Q: The target is the FAD assembly factor SdhE, from a bacterium.
Target sequence: MTEKENLEIFSKAKFKSRRGLNELDQIFVPFVLEQFNNLDSHEKKLFIKLLEWEDIDLADIILYKKEIKDMAFEEVFKKIIKFSSEI
Starting binder sequence: METKEERKERLLRLIEKFKEVIIPFLLRFSSDEEKVREFAELFAKGLTRAVKNGYEIDAEDIIAFRVLAYEAFGEMSEEEEIEFEKELIKVANQ

The two are predicted to dock like this:
Amino acid sequence: MTEKENLEIFSKAKFKSRRGLNELDQIFVPFVLEQFNNLDSHEKKLFIKLLEWEDIDLADIILYKKEIKDMAFEEVFKKIIKFSSEI
Amino acid sequence: METKEERKERLLRLIEKFKEVIIPFLLRFSSDEEKVREFAELFAKGLTRAVKNGYEIDAEDIIAFRVLAYEAFGEMSEEEEIEFEKELIKVANQ
């Protein structure tokens, strides 16, 4: 991706990482600032798509550790969860 | 010197002025007034949430607006992008 495209997708992720649920803020915001640019192009697109999910659905997986039923998102969710355990 | 609460209130008023600029601008590209207003409300809600939670609003939020607007309403010309960014900066400076 070009430098412009990288800045655009990062800016979108940063904006969408700000959630209504404070517990998700505390994970998503620092994840975007510290880890998003380490994701490959496919993972970045998946991360953006999962930010369209409702807070309740994200909290089920990230906070309450419920089963990840959509295998396309499994690796991205695992990276977010691993990051959350280290902060 | 401005308190943290005074800063939040000022930024919330700025978000409302920002919304008042983006709606007429987007209506130049879309006849779907309901979609334009819904988009403007959702974007402003995101900024409001960020301000209330103590996050800074910065140039990346303007970039995010442009990206999200392109996805919803289609690509603007380079001239339109420049004009829009000038209007946003003008609102941000009061």
Nothing here is measured: the structures are modelled, and each change in binding reflects how a structure prediction model scores that variant's interface. Step 1 makes two edits to the start, A50K and D61S. A50, in the binder's helix 2, rests against the target's R18, and D61, in helix 3, forms a salt bridge with that same R18. Does the double variant lose or gain affinity?

A: It is predicted to lose affinity, by a large margin, so the start remains the incumbent. The model settles on no reliable placement for this variant, so its new contacts can't be read. A likely reason is charge: K50 would bring a positive group towards the positive R18, while S61 gives up the negative partner. The two edits can't be separated.

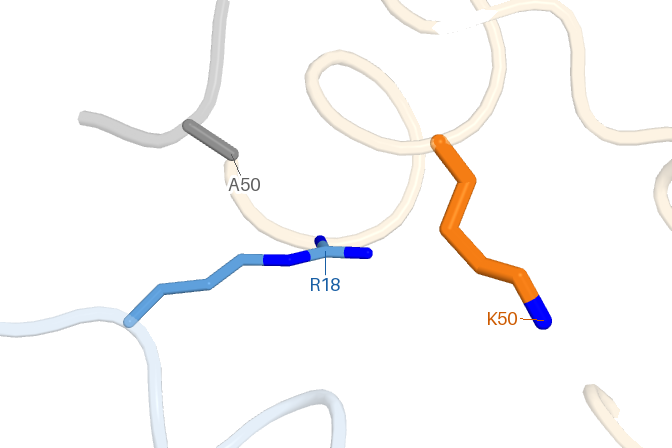
Close-up of A50K laid onto the earlier design's pose, with the old side chain gray, the new one orange and the target's R18 blue. In every panel, a dashed line is a polar contact in that particular model; the discussion ignores those that don't recur across predictions.

Q: Step 2 is N53K, in helix 2. N53 hydrogen-bonds to the target's D25. Is this variant going to bind the target worse?

A: No, better, according to the prediction, and K53 is carried forward in the new incumbent. The lysine forms a salt bridge with D25, hydrogen-bonds to N22, and its side chain also hydrogen-bonds to the backbone of R19 and G20. The gain probably comes from pairing a positive charge with the negative D25, along with the extra hydrogen bonds a longer side chain can reach.

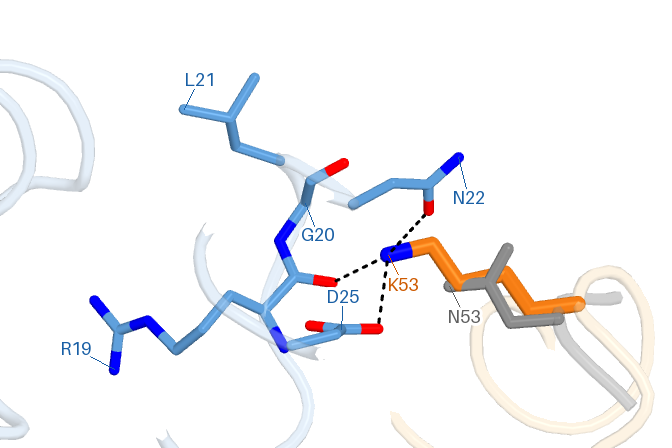
Close-up of N53K with the target's R19, G20, L21, N22 and D25.

Q: Step 3 is L68F, in helix 3, where L68 sits against the target's K12 and F15. Is the effect on affinity positive, negative or null?

A: Null, as predicted; the incumbent keeps L68. F68 holds both contacts and adds K16. Both side chains are hydrophobic, which may be why swapping one for the other changes so little, even with the wider reach.

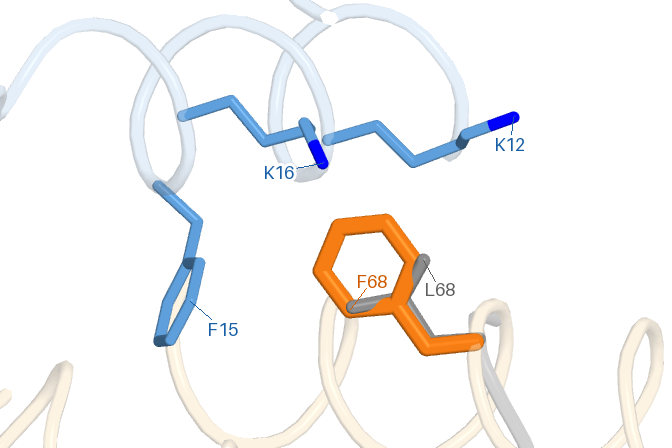
Close-up of L68F with the target's K12, F15 and K16.

Q: Step 4 pairs A50W with E56D. A50 lies against the target's R18; E56, in the loop after helix 2, only grazes R18. After both edits, how well does this binder bind?

A: Probably less well than before, so neither edit is kept. W50 still covers R18 and now reaches V29, but D56 has no lasting contact, and the neighbouring R49 loses its packing against G20. The large tryptophan may be disturbing its surroundings, though this pair alone can't show which edit does the harm.

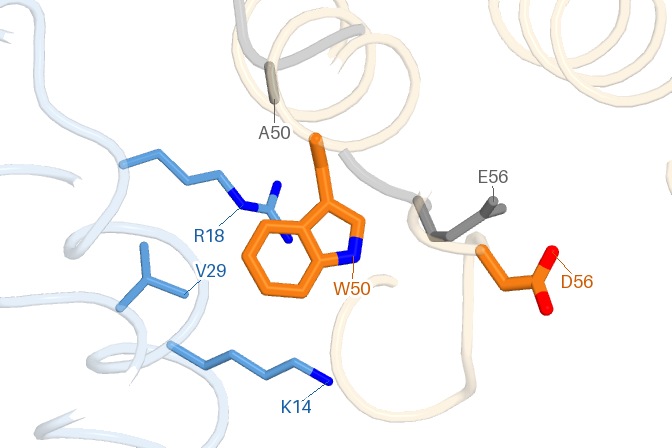
Close-up of A50W and E56D with the target's K14, R18 and V29.

Q: Step 5 changes two more helix 2 residues, L47Y and R49K. L47 packs against the target's F15. R49 lies along R19 and G20, and its side chain hydrogen-bonds to the backbone of R19. Does the variant gain or lose affinity against the incumbent?

A: It is expected to lose affinity, and the incumbent stands. Y47 still meets F15. K49 keeps R19 and its backbone hydrogen bond, and gains a salt bridge with D25, but no longer covers G20. Meanwhile K53 loses its hydrogen bond to the backbone of R19, and Y55 comes away from R18. One plausible reading is that a second lysine at D25 adds little where K53 already supplies the charge. The share owed to each edit is unknown.

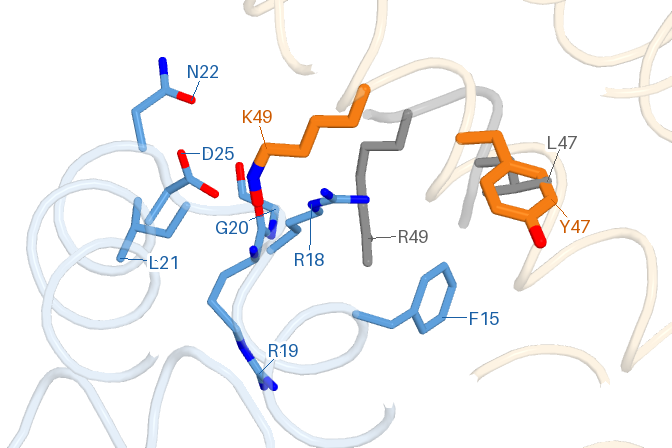
Close-up of L47Y and R49K with the target's F15, R18, R19, G20, L21, N22 and D25.

Q: Step 6 is K53N with I63N. K53 makes the salt bridge with the target's D25 and the hydrogen bonds to N22 and to the backbone of R19 and G20. I63, in helix 3, packs against L7, E8 and S11. Is this variant going to bind worse?

A: Yes, much worse by prediction, and the incumbent is unchanged. No dependable pose emerges, so there are no new contacts to describe. K53N takes away the charge that pairs with D25, and I63N puts a polar group where a greasy one met L7. Either could hurt, and the step doesn't divide the blame.

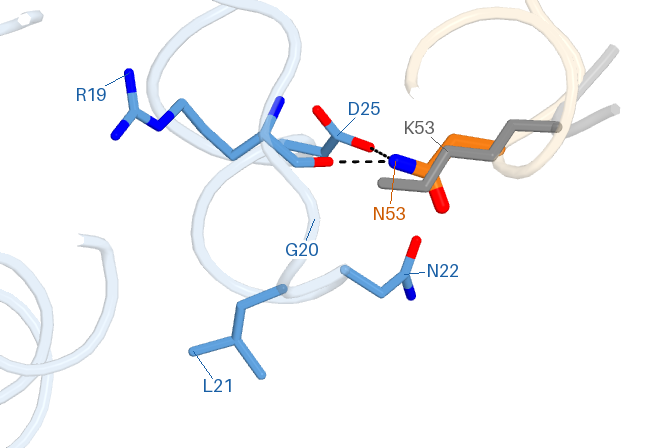
Close-up of K53N with the target's R19, G20, L21, N22 and D25.

Q: Step 7 is E60L, in helix 3. E60 packs against the target's F10, S11 and K14 and forms a salt bridge with K14. Positive, negative or null?

A: Null, in the model's estimate; E60 stays in the incumbent. L60 touches only K14, and the salt bridge is gone. The loss may be cushioned because D58, in the loop nearby, still offers K14 a negative partner.

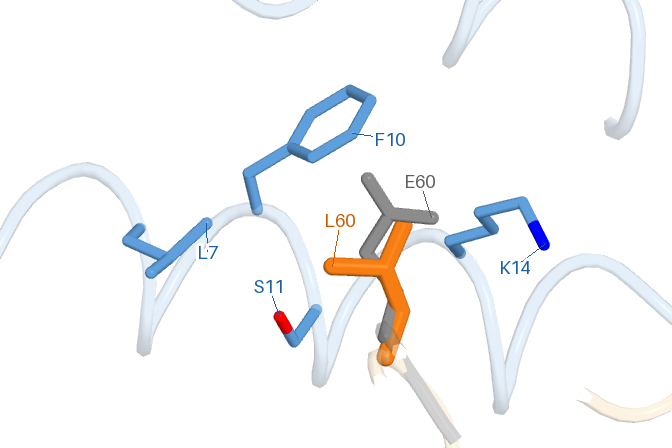
Close-up of E60L with the target's L7, F10, S11 and K14.

Q: Step 8 edits both of those acids, D58R and E60Q. D58 forms a salt bridge with the target's K14, as does E60, which also packs against F10, S11 and K14. After this, how well does the binder bind?

A: Probably less well than before, and the incumbent holds. R58 hardly meets K14, and Q60 keeps only S11, so both salt bridges to K14 disappear. R58 also brings a positive charge towards a positive residue. Since E60L gave up its own bridge at no predicted cost, D58R is the likelier culprit, but it isn't tested alone.

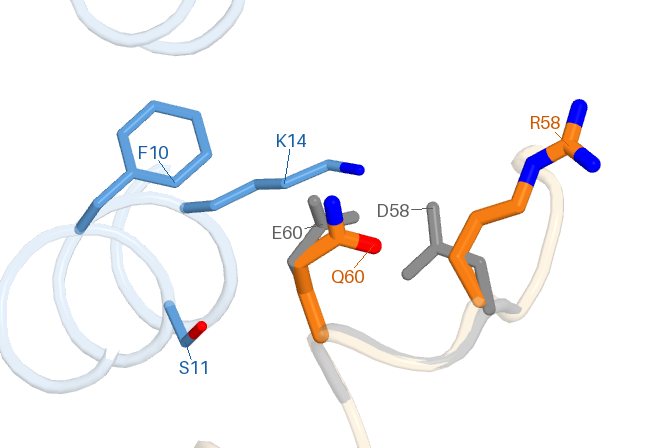
Close-up of D58R and E60Q with the target's F10, S11 and K14.

Q: Step 9 joins L47N, in helix 2, to E81T, in helix 4. L47 packs against the target's F15, while E81 makes only slight contact with K4. Does affinity go up or down?

A: Down, and by a lot, in the prediction; both edits are dropped. N47 hardly meets F15, and T81 has no lasting contact. Polar asparagine is a poor match for an aromatic ring that leucine covered, which probably matters more than a marginal contact at K4, though the two edits came together.

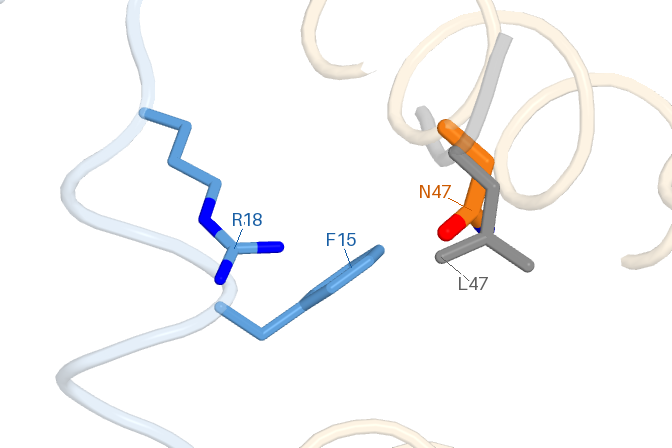
Close-up of L47N with the target's F15 and R18.

Q: Step 10 is E60R with I63V. E60 packs against the target's F10, S11 and K14 and pairs with K14; I63 packs against L7, E8 and S11. Is the variant going to bind worse?

A: No, about equally, by prediction, so the incumbent stays. R60 still lies against F10 and K14, without the salt bridge, and V63 keeps all three of I63's contacts. Valine is hydrophobic like isoleucine, which fits the lack of change there. Elsewhere, the backbone of E56 gains a hydrogen bond to R18, while Y55 loses its packing on R18.

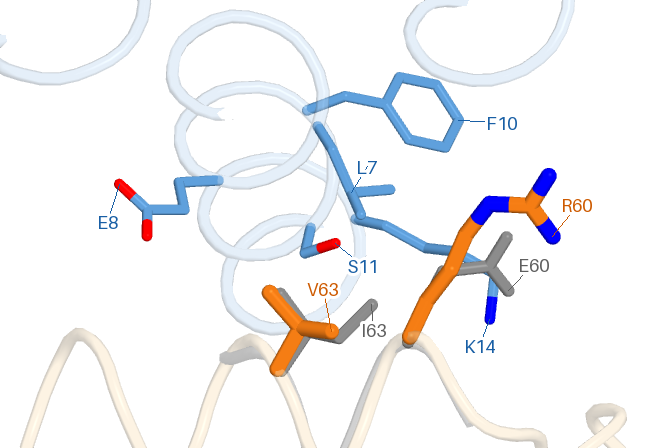
Close-up of E60R and I63V with the target's L7, E8, F10, S11 and K14.

Q: Step 11 is A50W by itself, with A50 resting against the target's R18. Is its effect positive, negative or null?

A: Negative, as predicted, and A50 remains. W50 again covers R18 and V29, but R49 loses G20, and Y55 loses both its packing on R18 and its hydrogen bond to D25. With no other edit present, the tryptophan itself carries the cost. Its bulk probably displaces neighbours that were making useful contacts.

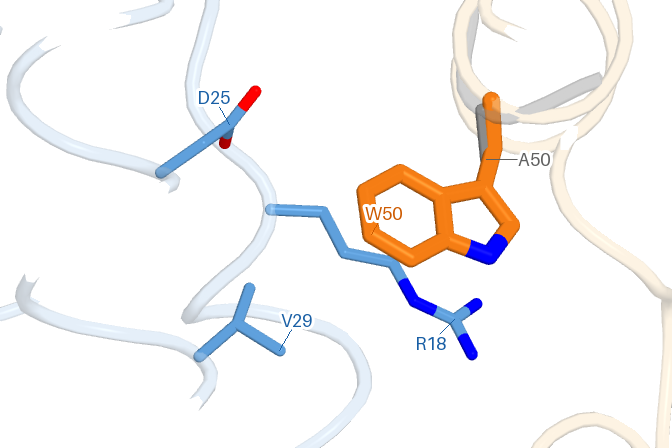
Close-up of A50W with the target's R18, D25 and V29.

Q: Step 12 is E60H with R66K, both in helix 3. E60 has the contacts already described, to the target's F10, S11 and K14. R66 forms a salt bridge with E8 but also lies near the like-charged K4. After these edits, how well does the binder bind?

A: Probably better than before, and both edits are carried forward. H60 keeps its packing on F10, S11 and K14 and trades the salt bridge for a hydrogen bond to S11. K66 has no lasting contact, so its salt bridge is lost, but so is the crowding of like charges near K4. Either change might help; the step can't say which does.

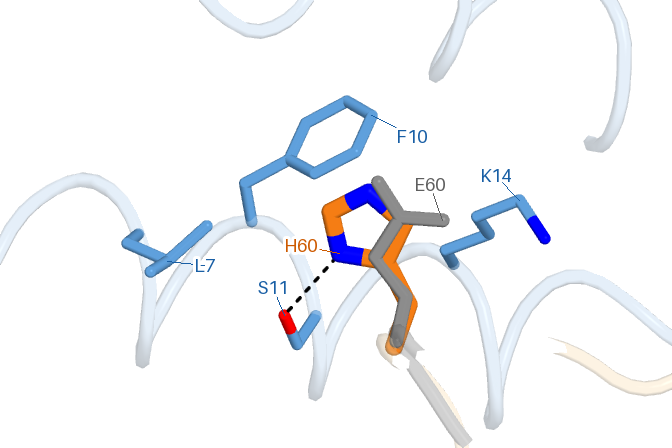
Close-up of E60H with the target's L7, F10, S11 and K14.

Q: Step 13 is Y70K, in helix 3, where Y70 has no lasting contact with the target. Does affinity rise or fall against the new incumbent?

A: Neither, by prediction, and Y70 stays. K70 does form a salt bridge with the target's E8, as opposite charges allow, yet the predicted binding doesn't move. The contacts don't explain why the new bridge adds nothing.

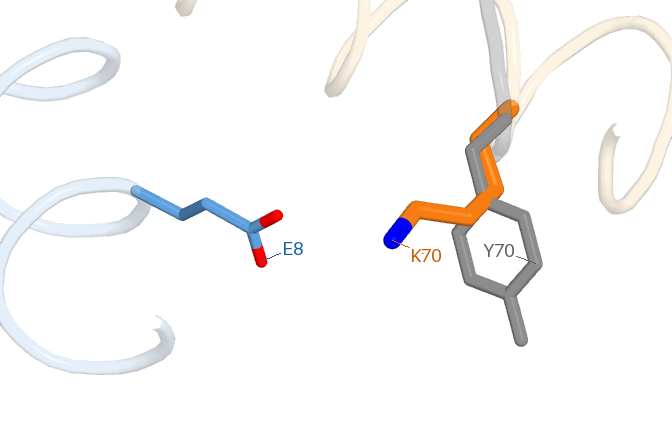
Close-up of Y70K with the target's E8.

Q: Step 14 is G46D, in helix 2, with F65L, in helix 3. G46 just brushes the target's F15, and F65 has no lasting contact. Is this variant going to bind worse?

A: No, better, the model predicts, and both edits join the incumbent. D46 now packs against F15, perhaps simply because glycine has no side chain to offer. L65 still makes no contact. Further off, K66 gains a salt bridge with E8, and E81 gains one with K4 while sitting near the like-charged E8. Against that, K53 loses its hydrogen bond to the backbone of G20, Y55 its packing on D25, and L68 its packing on K12. The credit can't be assigned to one edit.

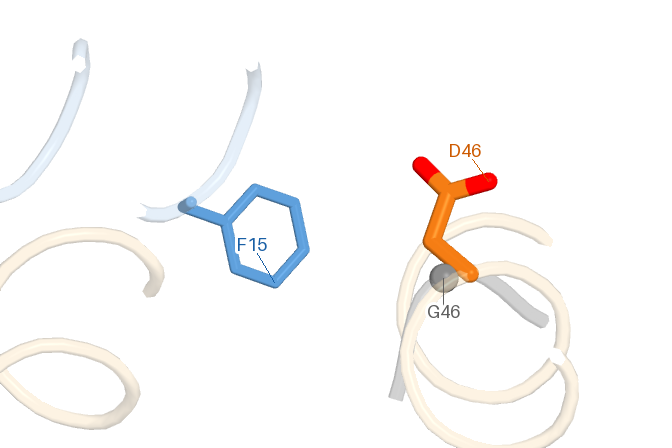
Close-up of G46D with the target's F15.

Q: Step 15 is L68F with I89L. L68 now packs against the target's F15 alone, and I89, in helix 4, has no lasting contact. Positive, negative or null?

A: Null, by prediction; neither edit is kept. F68 reaches K12, F15 and K16, while L89 touches nothing lasting. D61 gains packing on F15, A64 on S11 and V67 on K12. As in step 3, one hydrophobic side chain seems to serve about as well as the other at 68.

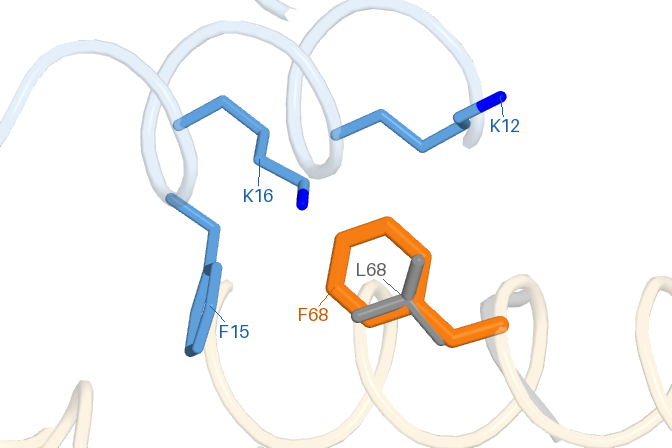
Close-up of L68F with the target's K12, F15 and K16.

Q: Step 16 is V67A with L68F, both in helix 3. V67 packs against the target's E8, and L68 against F15. After both, how well does the binder bind?

A: Probably about as well as before, so the incumbent is unchanged. A67 meets K12 instead of E8, and F68 again spans K12, F15 and K16. D61 gains F15 and A64 gains S11, but K66 loses its salt bridge with E8. These gains and losses may roughly cancel.

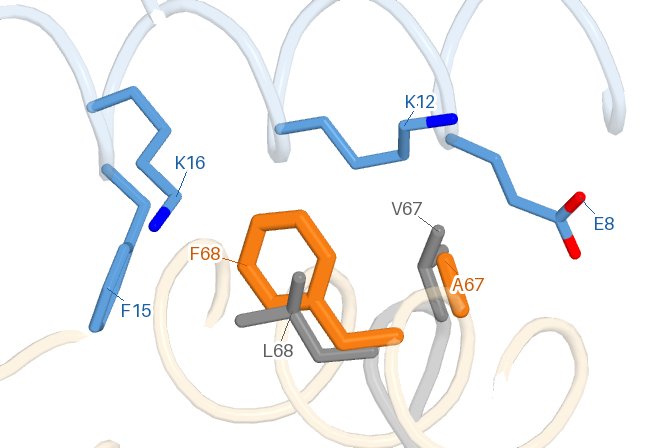
Close-up of V67A and L68F with the target's E8, K12, F15 and K16.

Q: Step 17 is H60D, in helix 3, with E80D, in helix 4. H60 packs against the target's F10, S11 and K14 and hydrogen-bonds to S11; E80 has no lasting contact. Does affinity change?

A: No gain or loss is predicted, and H60 and E80 stay. D60 keeps the hydrogen bond to S11 and restores a salt bridge with K14, but gives up F10. D80 remains without contact, and K66 loses its salt bridge with E8. The charge regained at K14 may be offset by what is lost elsewhere.

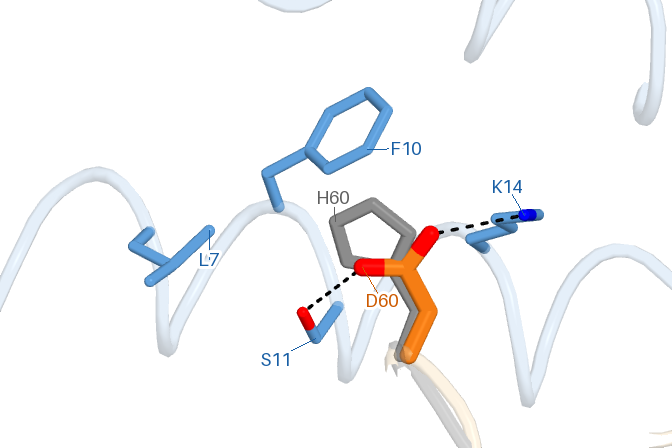
Close-up of H60D with the target's L7, F10, S11 and K14.

Q: Step 18 is Y55S with L68Q. Y55, in the loop after helix 2, packs against the target's R18 and V29 and hydrogen-bonds to D25; L68 packs against F15. Is this variant going to bind worse?

A: No, about equally, in the prediction, and the incumbent stands. S55 keeps only a hydrogen bond to R18, and Q68 makes slight contact with K12, F15 and K16. K53 regains its hydrogen bond to the backbone of G20, and D61 comes to rest on F15. Those gains may compensate, though so much lost packing would ordinarily be expected to cost something.

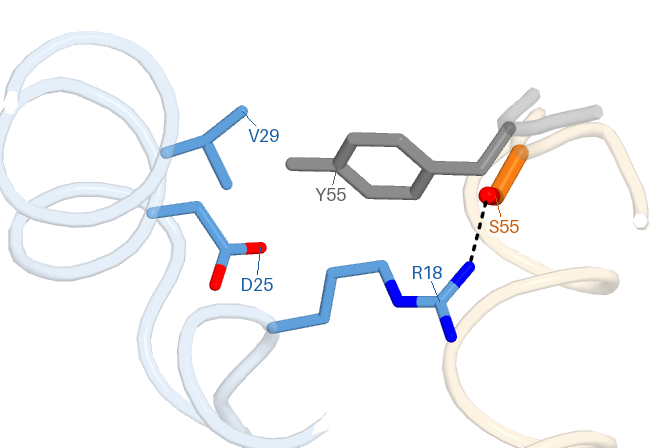
Close-up of Y55S with the target's R18, D25 and V29.

Q: Step 19 is V67A alone, with V67 packing against the target's E8. Is its effect positive, negative or null?

A: Null, as predicted, and V67 stays. A67 shifts to K12, A64 gains S11 and L68 regains K12. Alanine is smaller but still nonpolar, and the neighbours' added contacts may make up for the lost bulk.

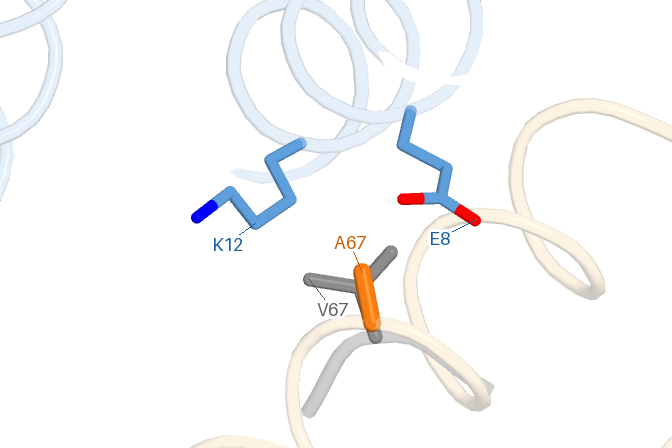
Close-up of V67A with the target's E8 and K12.

Q: Which design is best overall, and what does this target want from a binder?

A: The best is the incumbent from step 14, which carries N53K, E60H, R66K, G46D and F65L. It is predicted to bind far better than the start, with a confidently modelled interface.
Final binder sequence: METKEERKERLLRLIEKFKEVIIPFLLRFSSDEEKVREFAELFAKDLTRAVKKGYEIDAHDIIALKVLAYEAFGEMSEEEEIEFEKELIKVANQ

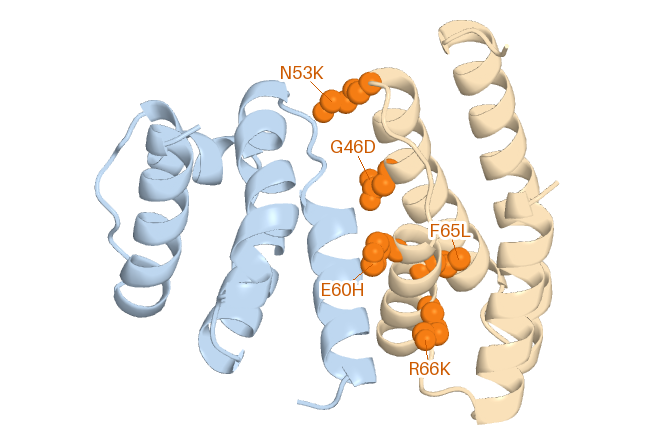
The whole final complex, with the target pale blue, the binder pale orange and the side chains that differ from the start shown as orange spheres.

The predictions favor a binder whose helices 2 and 3 carry most of the interface. At 53 they favor lysine, whose charge suits the target's D25; this is the clearest single gain. At 50 they favor a small residue beside R18, since tryptophan costs affinity even alone. Around R18 and K14, acids at 61 and 58 look worth keeping, and added positive charge looks risky, though those losses came from paired edits.

Leucine at 47 suits F15, and an aliphatic residue at 63 suits the patch around L7: valine is tolerated there, while asparagine at either position appears only in variants that fall far. Arginine at 49 also looks worth keeping, with the doubt that its lysine version came with L47Y. Aspartate at 46 and histidine at 60 belong to winning pairs, so their own share is unproven, and 60 also accepts leucine with no predicted loss.

Positions 67 and 68 are forgiving: alanine at 67 and phenylalanine at 68 each change nothing on their own. Extra contacts are no guarantee either, as W50, F68 and K70 all show. What the predictions favor avoiding is bulk at 50, polar side chains facing F15 from 47 or L7 from 63, and positive charge facing R18 or K14 from 50 or 58.